Target sequence: MDPAVRPHLDVARFSLPAPPDTPAVRAAVEVLDRYASPAIRAHSWRSWHWALGFGEQLGLPPVDAELLCVAALLHDIGLARAFDAAEPSYEEAGGHVAWAVAAGAGWPAVRRDRLAEVIVRHNWPEVPVDDPDGHLLEIATGLDISGARPDALPTELVDAVLARFPRGELGTEFGALVTAQAQRKPSTQARRLVESGLVGKLAAHPHEHRATGPDHHDT

Starting binder sequence: MTEAEFEALFARLERQAERYREEHRDDPDRLYRVRFWYRGVLYELTYNGSDEADFLAEIRRFLRTLA

Modelled complex:
Amino acid sequence: MDPAVRPHLDVARFSLPAPPDTPAVRAAVEVLDRYASPAIRAHSWRSWHWALGFGEQLGLPPVDAELLCVAALLHDIGLARAFDAAEPSYEEAGGHVAWAVAAGAGWPAVRRDRLAEVIVRHNWPEVPVDDPDGHLLEIATGLDISGARPDALPTELVDAVLARFPRGELGTEFGALVTAQAQRKPSTQARRLVESGLVGKLAAHPHEHRATGPDHHDT
Amino acid sequence: MTEAEFEALFARLERQAERYREEHRDDPDRLYRVRFWYRGVLYELTYNGSDEADFLAEIRRFLRTLA
């Protein structure tokens, strides 16, 4: 019997990278798990994976990989009720939380200042490539929220990330949270995001209409 | 994998296989395919035979190999 003519099952595997196993990342995960909604938690994890994917494609200056992971995990934590600030923008509030996490993990001031800066900058219209951590976080969150660069990452990566971290109620929830921020804090980037069509971009997001199901991997 | 986890996962894959069959019912060259997450790994199982029951049996055998 020629084995080549018999029917067989072919198995392909793709594993997403594991986060750095460090005190700062473990603490960031605990904060995210404790305070973020399911949609914000998933968005934060997807942003990290998008940042890694873009980093593999771009010839950027060296990245602080641990810092990028903490930044991605905590960049929207300022939208959580517990960390909602009266005057700072939500990304500034998120930067303060991340700074405190990094301080508790023993990071020197210059490094935790960089972490907060990367988080604050993610809502800039553009972060230049001479800030490679900031650039990666900005374009990663731009993909996940606004659908920018919708075809830039490999299909197998996008499918794997969305299967593991489905979008759930992100479109509705994020739009409402940022709209509320813009109303209370009209001088912040939240106002600019809303005025530039955030709600429409979330509704039309290419990952909401992907064939593999943006809300849930079929179980 | 516990028996409960196995049964739940297999039921989901059975539904995937059914949808794939319906979507490709007129394609004589179709390959059966399912995708799933298990403990951090995305698996894609593709079967080059023509019998769905044989595909489902191969899925069961494969799932039994997972820890």
């Amino acid at each position: 019997m020629d084995p080549a003519v018999r029917p067989h099952l072919d198995v392909a595997r793709f594993s997403l990278p594991a986060p750095p196993d460090t005190p700062a990342v473990r603490a960031a995960v605990e904060v995210l798990d404790r305070y973020a909604s399911p949609a914000i938690r998933a968005h934060s994890w997807r942003s990290w994976h998008w940042a890694l994917g873009f980093g593999e494609q771009l010839g950027l200056p060296p990245v602080d990989a641990e810092l990028l992971c903490v930044a991605a995990l905590l960049h929207d934590i300022g939208l959580a009720r517990a960390f909602d600030a009266a005057e700072p923008s939500y990304e500034e509030a998120g930067g303060h939380v991340a700074w405190a996490v990094a301080a508790g993990a023993g990071w020197p001031a210059v490094r935790r200042d960089r972490l907060a800066e990367v988080i604050v900058r993610h809502n800039w219209p553009e972060v230049p490539v001479d800030d490679p951590d900031g650039h990666l976080l900005e374009i990663a969150t731009g993909l996940d929220i606004s659908g920018a660069r919708p075809d830039a990452l490999p299909t197998e990566l996008v499918d794997a990330v969305l299967a593991r971290f489905p979008r759930g109620e992100l479109g509705t929830e994020f739009g409402a949270l940022v709209t509320a921020q813009a109303q209370r804090k009209p001088s912040t980037q939240a106002r600019r995001l809303v005025e530039s069509g955030l709600v429409g971009k979330l509704a039309a997001h290419p990952h909401e209409h992907r064939a593999t199901g943006p809300d849930h991997h079929d179980t | 994998m516990t028996e409960a986890e196995f049964e739940a996962l297999f039921a989901r894959l059975e539904r995937q296989a059914e949808r794939y069959r319906e979507e490709h019912r007129d394609d004589p060259d179709r390959l059966y395919r399912v995708r799933f997450w298990y403990r951090g790994v995305l698996y894609e199982l593709t079967y080059n035979g023509s019998d769905e029951a044989d595909f489902l049996a191969e899925i069961r055998r494969f799932l039994r190999t997972l820890a």

The target is a catechol 2,3-dioxygenase-like lactoylglutathione lyase family enzyme from Micrococcales, and the binder is a 67-residue minibinder. At the starting site, binder strand 2 and the following loop pair through backbone hydrogen bonds with target H8, D10, A12 and F14. Binder helix 2 rests against target L9 and V11, while binder strand 1 meets the target helix bearing D159, A160 and A163.

All structures and binding effects described here come from computation, not measurement. Each candidate is built on, and compared with, the incumbent, the best design so far.

## Candidate 1

R12V/Y47R/F62L alters three parts of the binder. R12 in helix 1 grazes target D218 and T219, Y47 in strand 2 covers target P7, H8 and L9, and F62 in helix 2 contacts target L9 and V11. The candidate is predicted to underperform the incumbent by a wide margin and is discarded. No reliable pose emerges, though a plausible cause is the removal of aromatic cover around target L9.

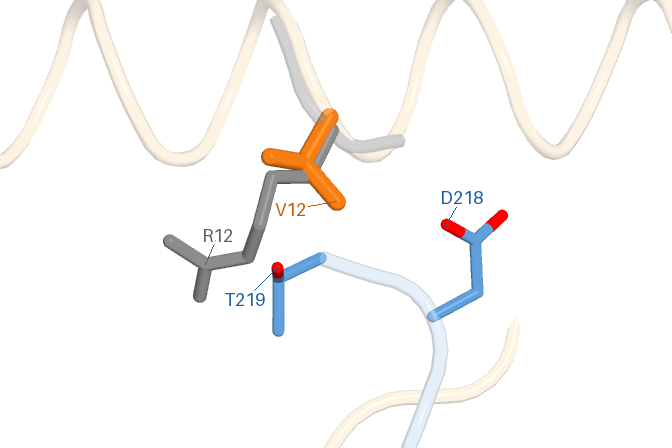
R12V near target D218 and T219, with the old side chain in gray, the new one in orange and target residues in blue. Here and below, any dashes link polar atoms that lie close in one sampled model; the description keeps to bonds found in a majority of the models.

## Candidate 2

V41E/A53G replaces a strand 2 valine lying against target R13 and a helix 2 alanine with no stable target contact. Introducing the pair keeps predicted affinity about level, so the incumbent stays. Binder E41 still touches target R13 but forms no salt bridge, which may be why the complementary charge adds nothing.

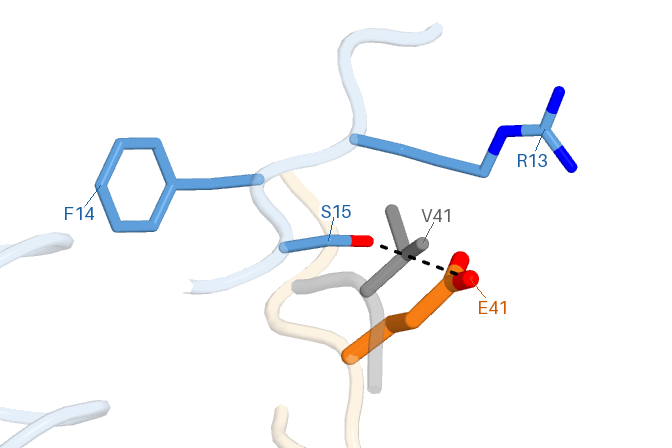
V41E beside target R13, F14 and S15.

## Candidate 3

R12Q/Y47W changes the arginine that brushes the target's C-terminus and the tyrosine over target P7, H8 and L9. If both are introduced, the computed verdict is no appreciable change, and neither is kept. Binder W47 retains the tyrosine's partners and Q12 has none, while N48 loses its backbone pairing with target H8. Another aromatic ring apparently serves here.

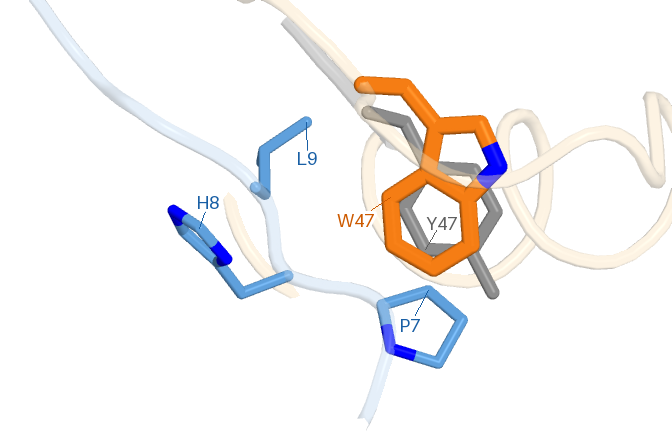
Y47W with target P7, H8 and L9.

## Candidate 4

R12F/L42G/E44D alters the same peripheral arginine, plus strand 2 residues whose backbones pair with target F14 and A12. The predicted annotation is affinity-neutral, and the incumbent remains. Both backbone pairings survive a shift in pose, suggesting that they need neither original side chain. Binder F12 reaches target A163 and D44 contacts target A12 and F14, but binder R35 loses its salt bridge to target D159.

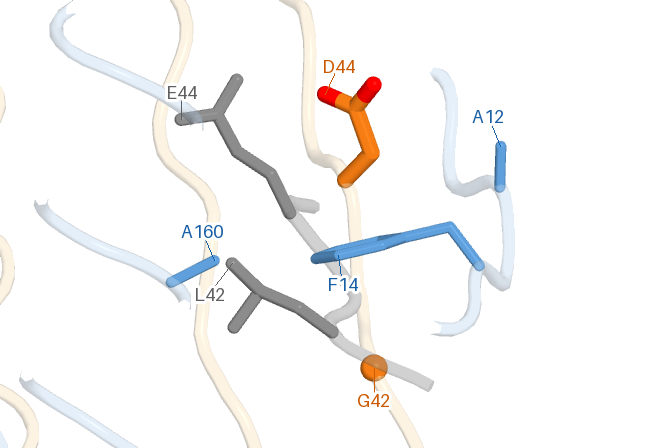
L42G/E44D with target A12, F14 and A160.

## Candidate 5

R12E/W37L reverses the charge near target D218 and shrinks the strand 1 tryptophan that contacts target L16, A160 and A163. Grafting the pair onto the incumbent leaves its modelled grip essentially unchanged, and it is not retained. The pose shifts, binder L37 meets target R164, binder L42 meets target D159, and E12 has no steady partner. The new packing may offset the old.

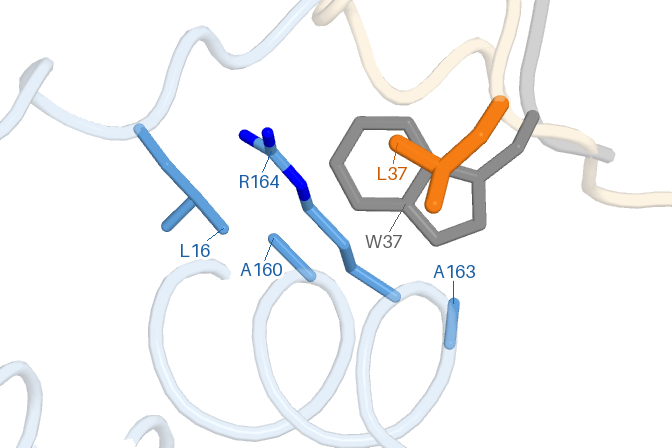
W37L among target L16, A160, A163 and R164.

## Candidate 6

W37D/T46I replaces that tryptophan and the strand 2 threonine paired with target D10. The candidate is predicted to perform like the incumbent, which stays. Binder D37 contacts target A163 and forms a salt bridge with target R164, perhaps compensating for the lost ring. Binder I46 preserves the backbone pairing, and Q16 gains contact with target D215.

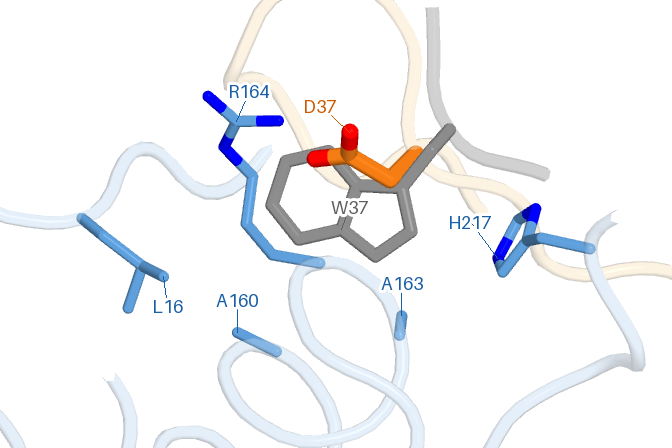
W37D with target L16, A160, A163, R164 and H217.

## Candidate 7

Y20N/R35V/E58A changes a helix 1 tyrosine without a steady partner, the strand 1 arginine salt-bridged to target D159, and a helix 2 glutamate against target L9. Introducing all three roughly maintains predicted affinity, and none is carried forward. Binder V35 contacts target T212 and L42 contacts target D159, possibly balancing the lost salt bridge. Binder A58 still reaches target L9, and N20 skims target A211.

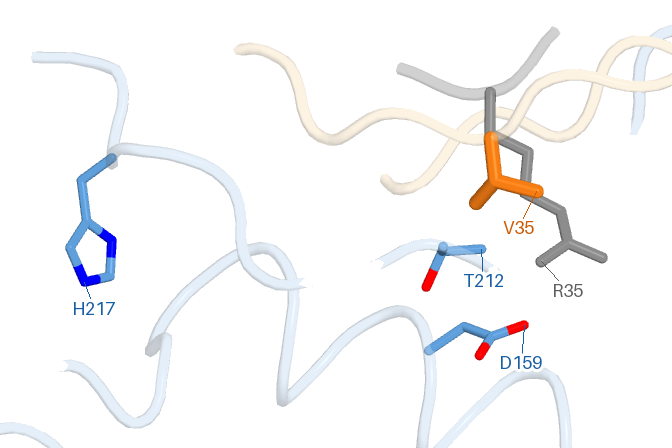
R35V with target D159, T212 and H217.

## Candidate 8

Y47F/F62D removes the hydroxyl from the ring over target P7, H8 and L9, and replaces the ring on target L9 and V11 with aspartate. The computed annotation is strongly affinity-reducing, and the candidate is dropped. It cannot be placed reliably on the target. A short carboxylate against hydrophobic side chains is the likelier culprit, although neither substitution is tested alone.

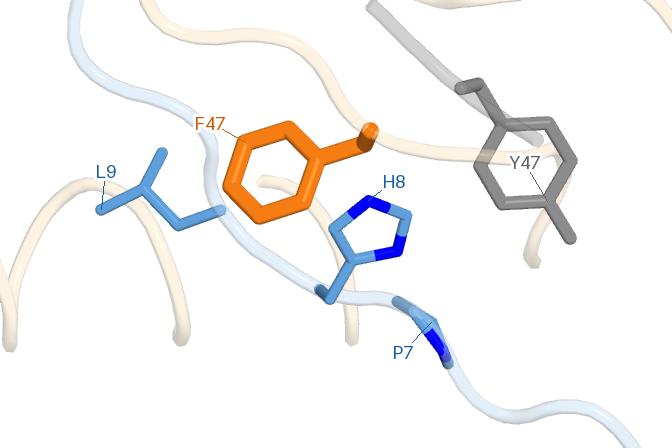
Y47F with target P7, H8 and L9.

## Candidate 9

H24F/L42T/E44I changes a helix 1 histidine lacking stable target contact and the strand 2 residues paired with target F14 and A12. Grafting them onto the incumbent improves its predicted grip, and all three are carried forward.

In a shifted pose, binder F24 lies against target A211 and P214, while binder Y20 and R33 reach target T212. Strand pairing persists, with binder T42 adding a hydrogen bond to the backbone of target A160 and I44 contacting target F14. The gain may reflect engagement of the target's C-terminal loop, the preference of β-branched residues for strands, or both.

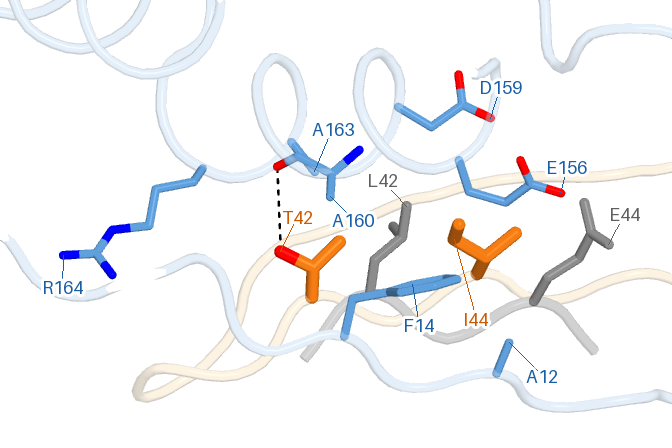
L42T/E44I with target A12, F14, D159, A160 and neighbouring residues.

## Candidate 10

E23L/V41M replaces a helix 1 glutamate that lightly touches target H209 and A211, and the valine against target R13. Introducing the pair lowers predicted affinity, so it is rejected. Binder L23 settles against target H209, and M41 spreads across target R13, F14 and S15. These added contacts do not explain the decline.

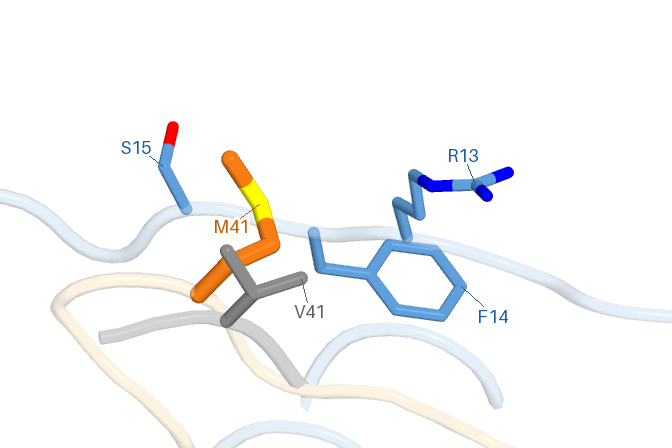
V41M beside target R13, F14 and S15.

## Candidate 11

T42F/I44A revisits strand 2, where the threonine hydrogen-bonds to target A160 and the isoleucine contacts target F14. If the pair is introduced, the expected verdict is little change, and the incumbent stands. Binder F42 contacts target F14, D159, A160 and A163, whereas A44 keeps only its backbone pairing. The ring may compensate for packing lost here and at target T212, so β-branching seems dispensable.

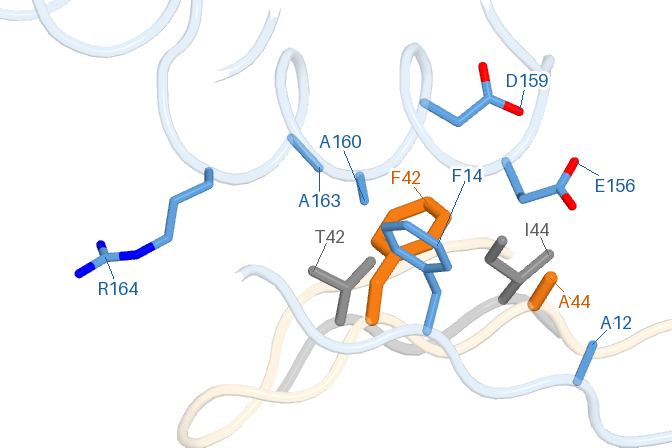
T42F/I44A with target residues including A12, F14, D159, A160 and A163.

## Candidate 12

R35V/A53G combines substitutions previously seen in separate candidates. Binder R35 now contacts target A163 and forms a salt bridge with target D159, but also lies close to the like charge of target R210; binder A53 has no steady partner. The predicted annotation is strongly affinity-enhancing, and this candidate becomes the incumbent.

Binder V35 fits against target D159 and T212. Binder R12 and R15 gain salt bridges to target D218 and D215, respectively, although T42 loses its hydrogen bond to target A160. Because G53 stays off the interface, relief of charge repulsion at position 35 is the more plausible cause, though it is not isolated. R35V brings no net gain in candidate 7, suggesting that its value depends on the surrounding sequence and pose.

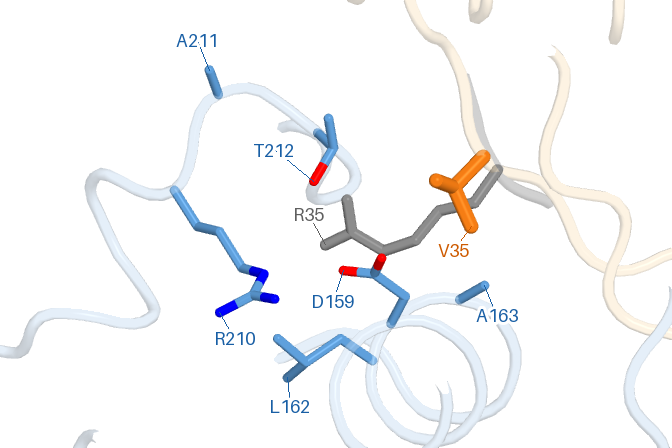
R35V among target D159, L162, A163, R210, A211 and T212.

## Candidate 13

E23Y/E58I replaces the glutamates that contact target A211 and L9. Grafting the pair onto the incumbent greatly loosens its modelled grip, and it is discarded. Binder I58 still meets target L9, but Y23 finds no stable partner. Binder R15 loses its salt bridge to target D215, and Q16 and V35 lose target T212, pointing to a disturbed fit along the C-terminal loop.

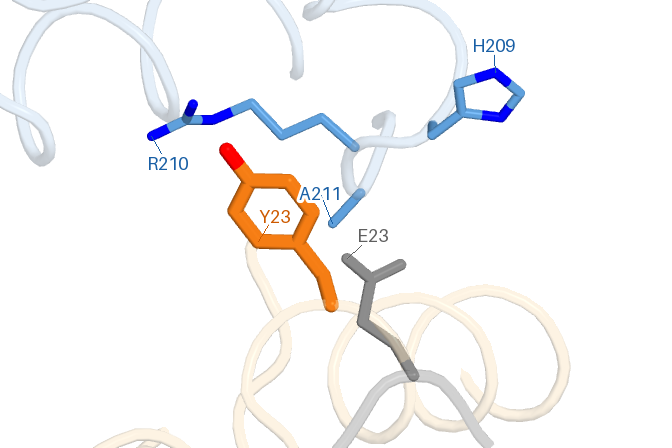
E23Y near target H209, R210 and A211.

## Candidate 14

R33K/I44V makes two conservative changes. Binder R33 in strand 1 forms a salt bridge with target D159 and a hydrogen bond with target T212; binder I44 pairs with target A12 and touches target E156. The candidate is predicted to outperform the incumbent and replaces it. Binder K33 keeps the salt bridge and touches target T212 without the hydrogen bond, while V44 keeps only the backbone pairing. The contacts offer no clear reason for the gain.

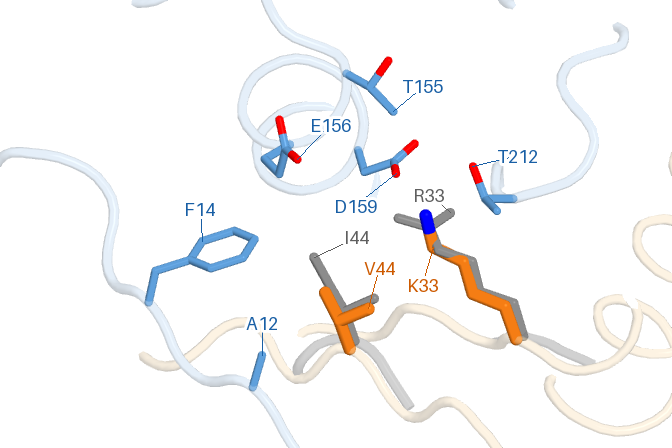
R33K/I44V with target A12, F14, T155, E156, D159 and T212.

## Candidate 15

R15K/F62E changes the helix 1 arginine that bridges target D215 and D218 and touches target H217, together with the phenylalanine on target V11. Introducing the pair lowers computed affinity, and the incumbent stays. Binder K15 holds only target D218, and binder R12 loses its salt bridge there. Binder E62 sits against target L9 and V11. Both the thinner charge network and a carboxylate on a hydrophobic patch could contribute.

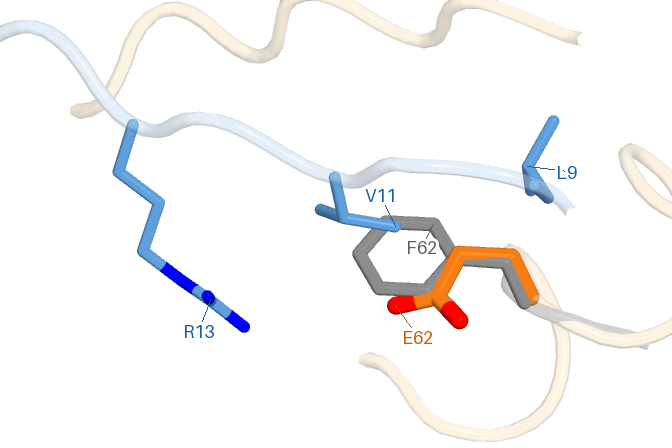
F62E with target L9, V11 and R13.

## Candidate 16

V35R/T42L/V44E restores three starting residues. Binder V35 contacts target D159 and T212, T42 contacts target F14 and A160, and V44 pairs with target A12. If the reversions are introduced, the predicted verdict is severe impairment, so they are rejected. Binder R35 regains its salt bridge to target D159, but the pose shifts: R12 loses packing and R15 a salt bridge at target D218, and Q16 leaves target T212. The restored bridge apparently cannot offset weaker engagement by helix 1.

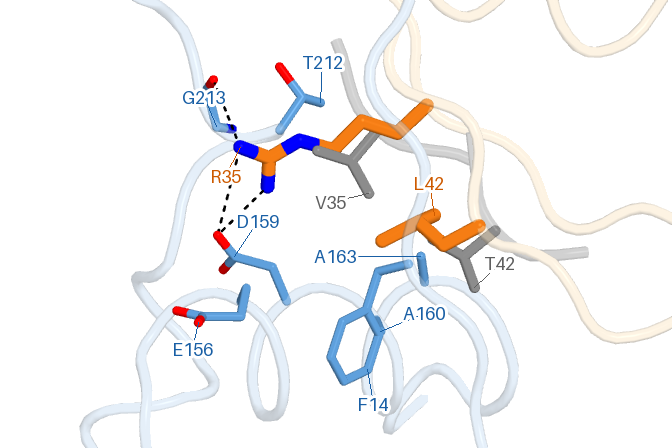
V35R/T42L with target residues including F14, D159, A160 and T212.

## Candidate 17

R12E/F62L replaces the arginine now salt-bridged to target D218 and the phenylalanine on target V11. The computed annotation is strongly affinity-reducing, and the incumbent remains. Binder L62 contacts target L9 and V11, but E12 has no steady partner. Binder R15 loses its bridge to target D218 and R19 its hydrogen bond to target G213, although binder D27 gains target H216.

Repulsion from the acidic tail is plausible, since R12E is tolerated in candidate 5, where there is no such salt bridge to lose. F62L may also contribute, as it appears in candidate 1 too.

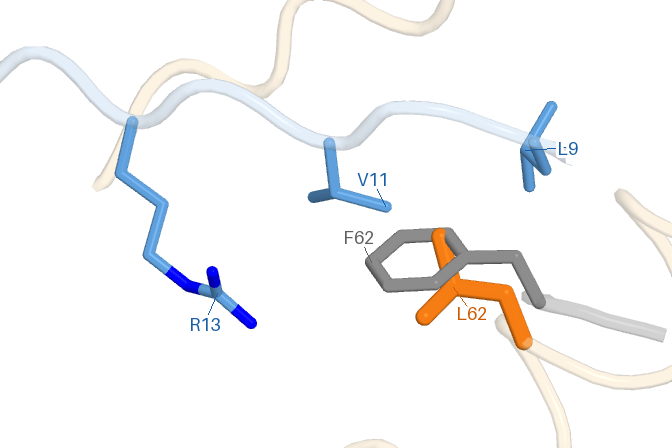
F62L with target L9, V11 and R13.

## Final design and preferences of the target

The best design is candidate 14, which carries H24F/R33K/R35V/L42T/E44V/A53G. Its interface is modelled with confidence, and it is predicted to bind far better than the starting design.

Final binder sequence: MTEAEFEALFARLERQAERYREEFRDDPDRLYKVVFWYRGVTYVLTYNGSDEGDFLAEIRRFLRTLA

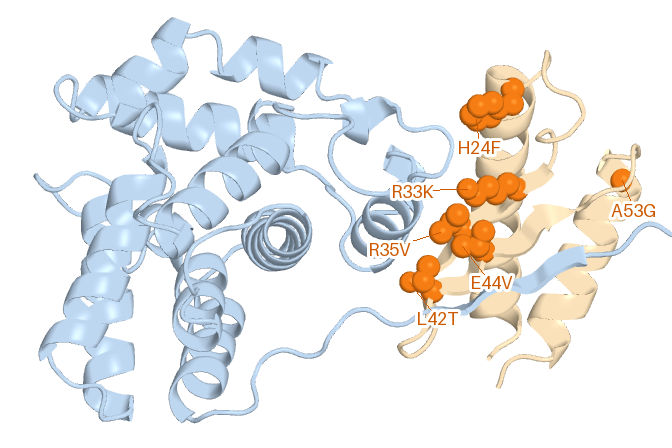
The final complex, with the target in pale blue, the binder in pale orange and side chains that differ from the start as orange spheres.

The predictions favor a binder that pairs with the target strand while also holding the target's C-terminal segment. Binder positions 42, 44, 46 and 48 supply the backbone pairing. Threonine at 42 and valine at 44 belong to the best combination, though other side chains preserve the pairing. Binder L45, F55, F62 and an aromatic residue at 47 cover the hydrophobic patch at target L9 and V11.

Near target D159 and T212, the predictions favor a basic residue at binder position 33 and a compact, uncharged one at 35, while 37 is tolerant in the starting background. On binder helix 1, arginines at 12, 15 and 19 complement target D215 and D218, and binder Q16, Y20 and E23 line target A211 and T212.

Once that arrangement forms, the predictions argue against an acid at binder position 12 or arginine at 35. Every candidate that replaces binder F62 or E23 also fares worse, so both are best left alone, with the caveat that each of these substitutions is assessed only alongside others.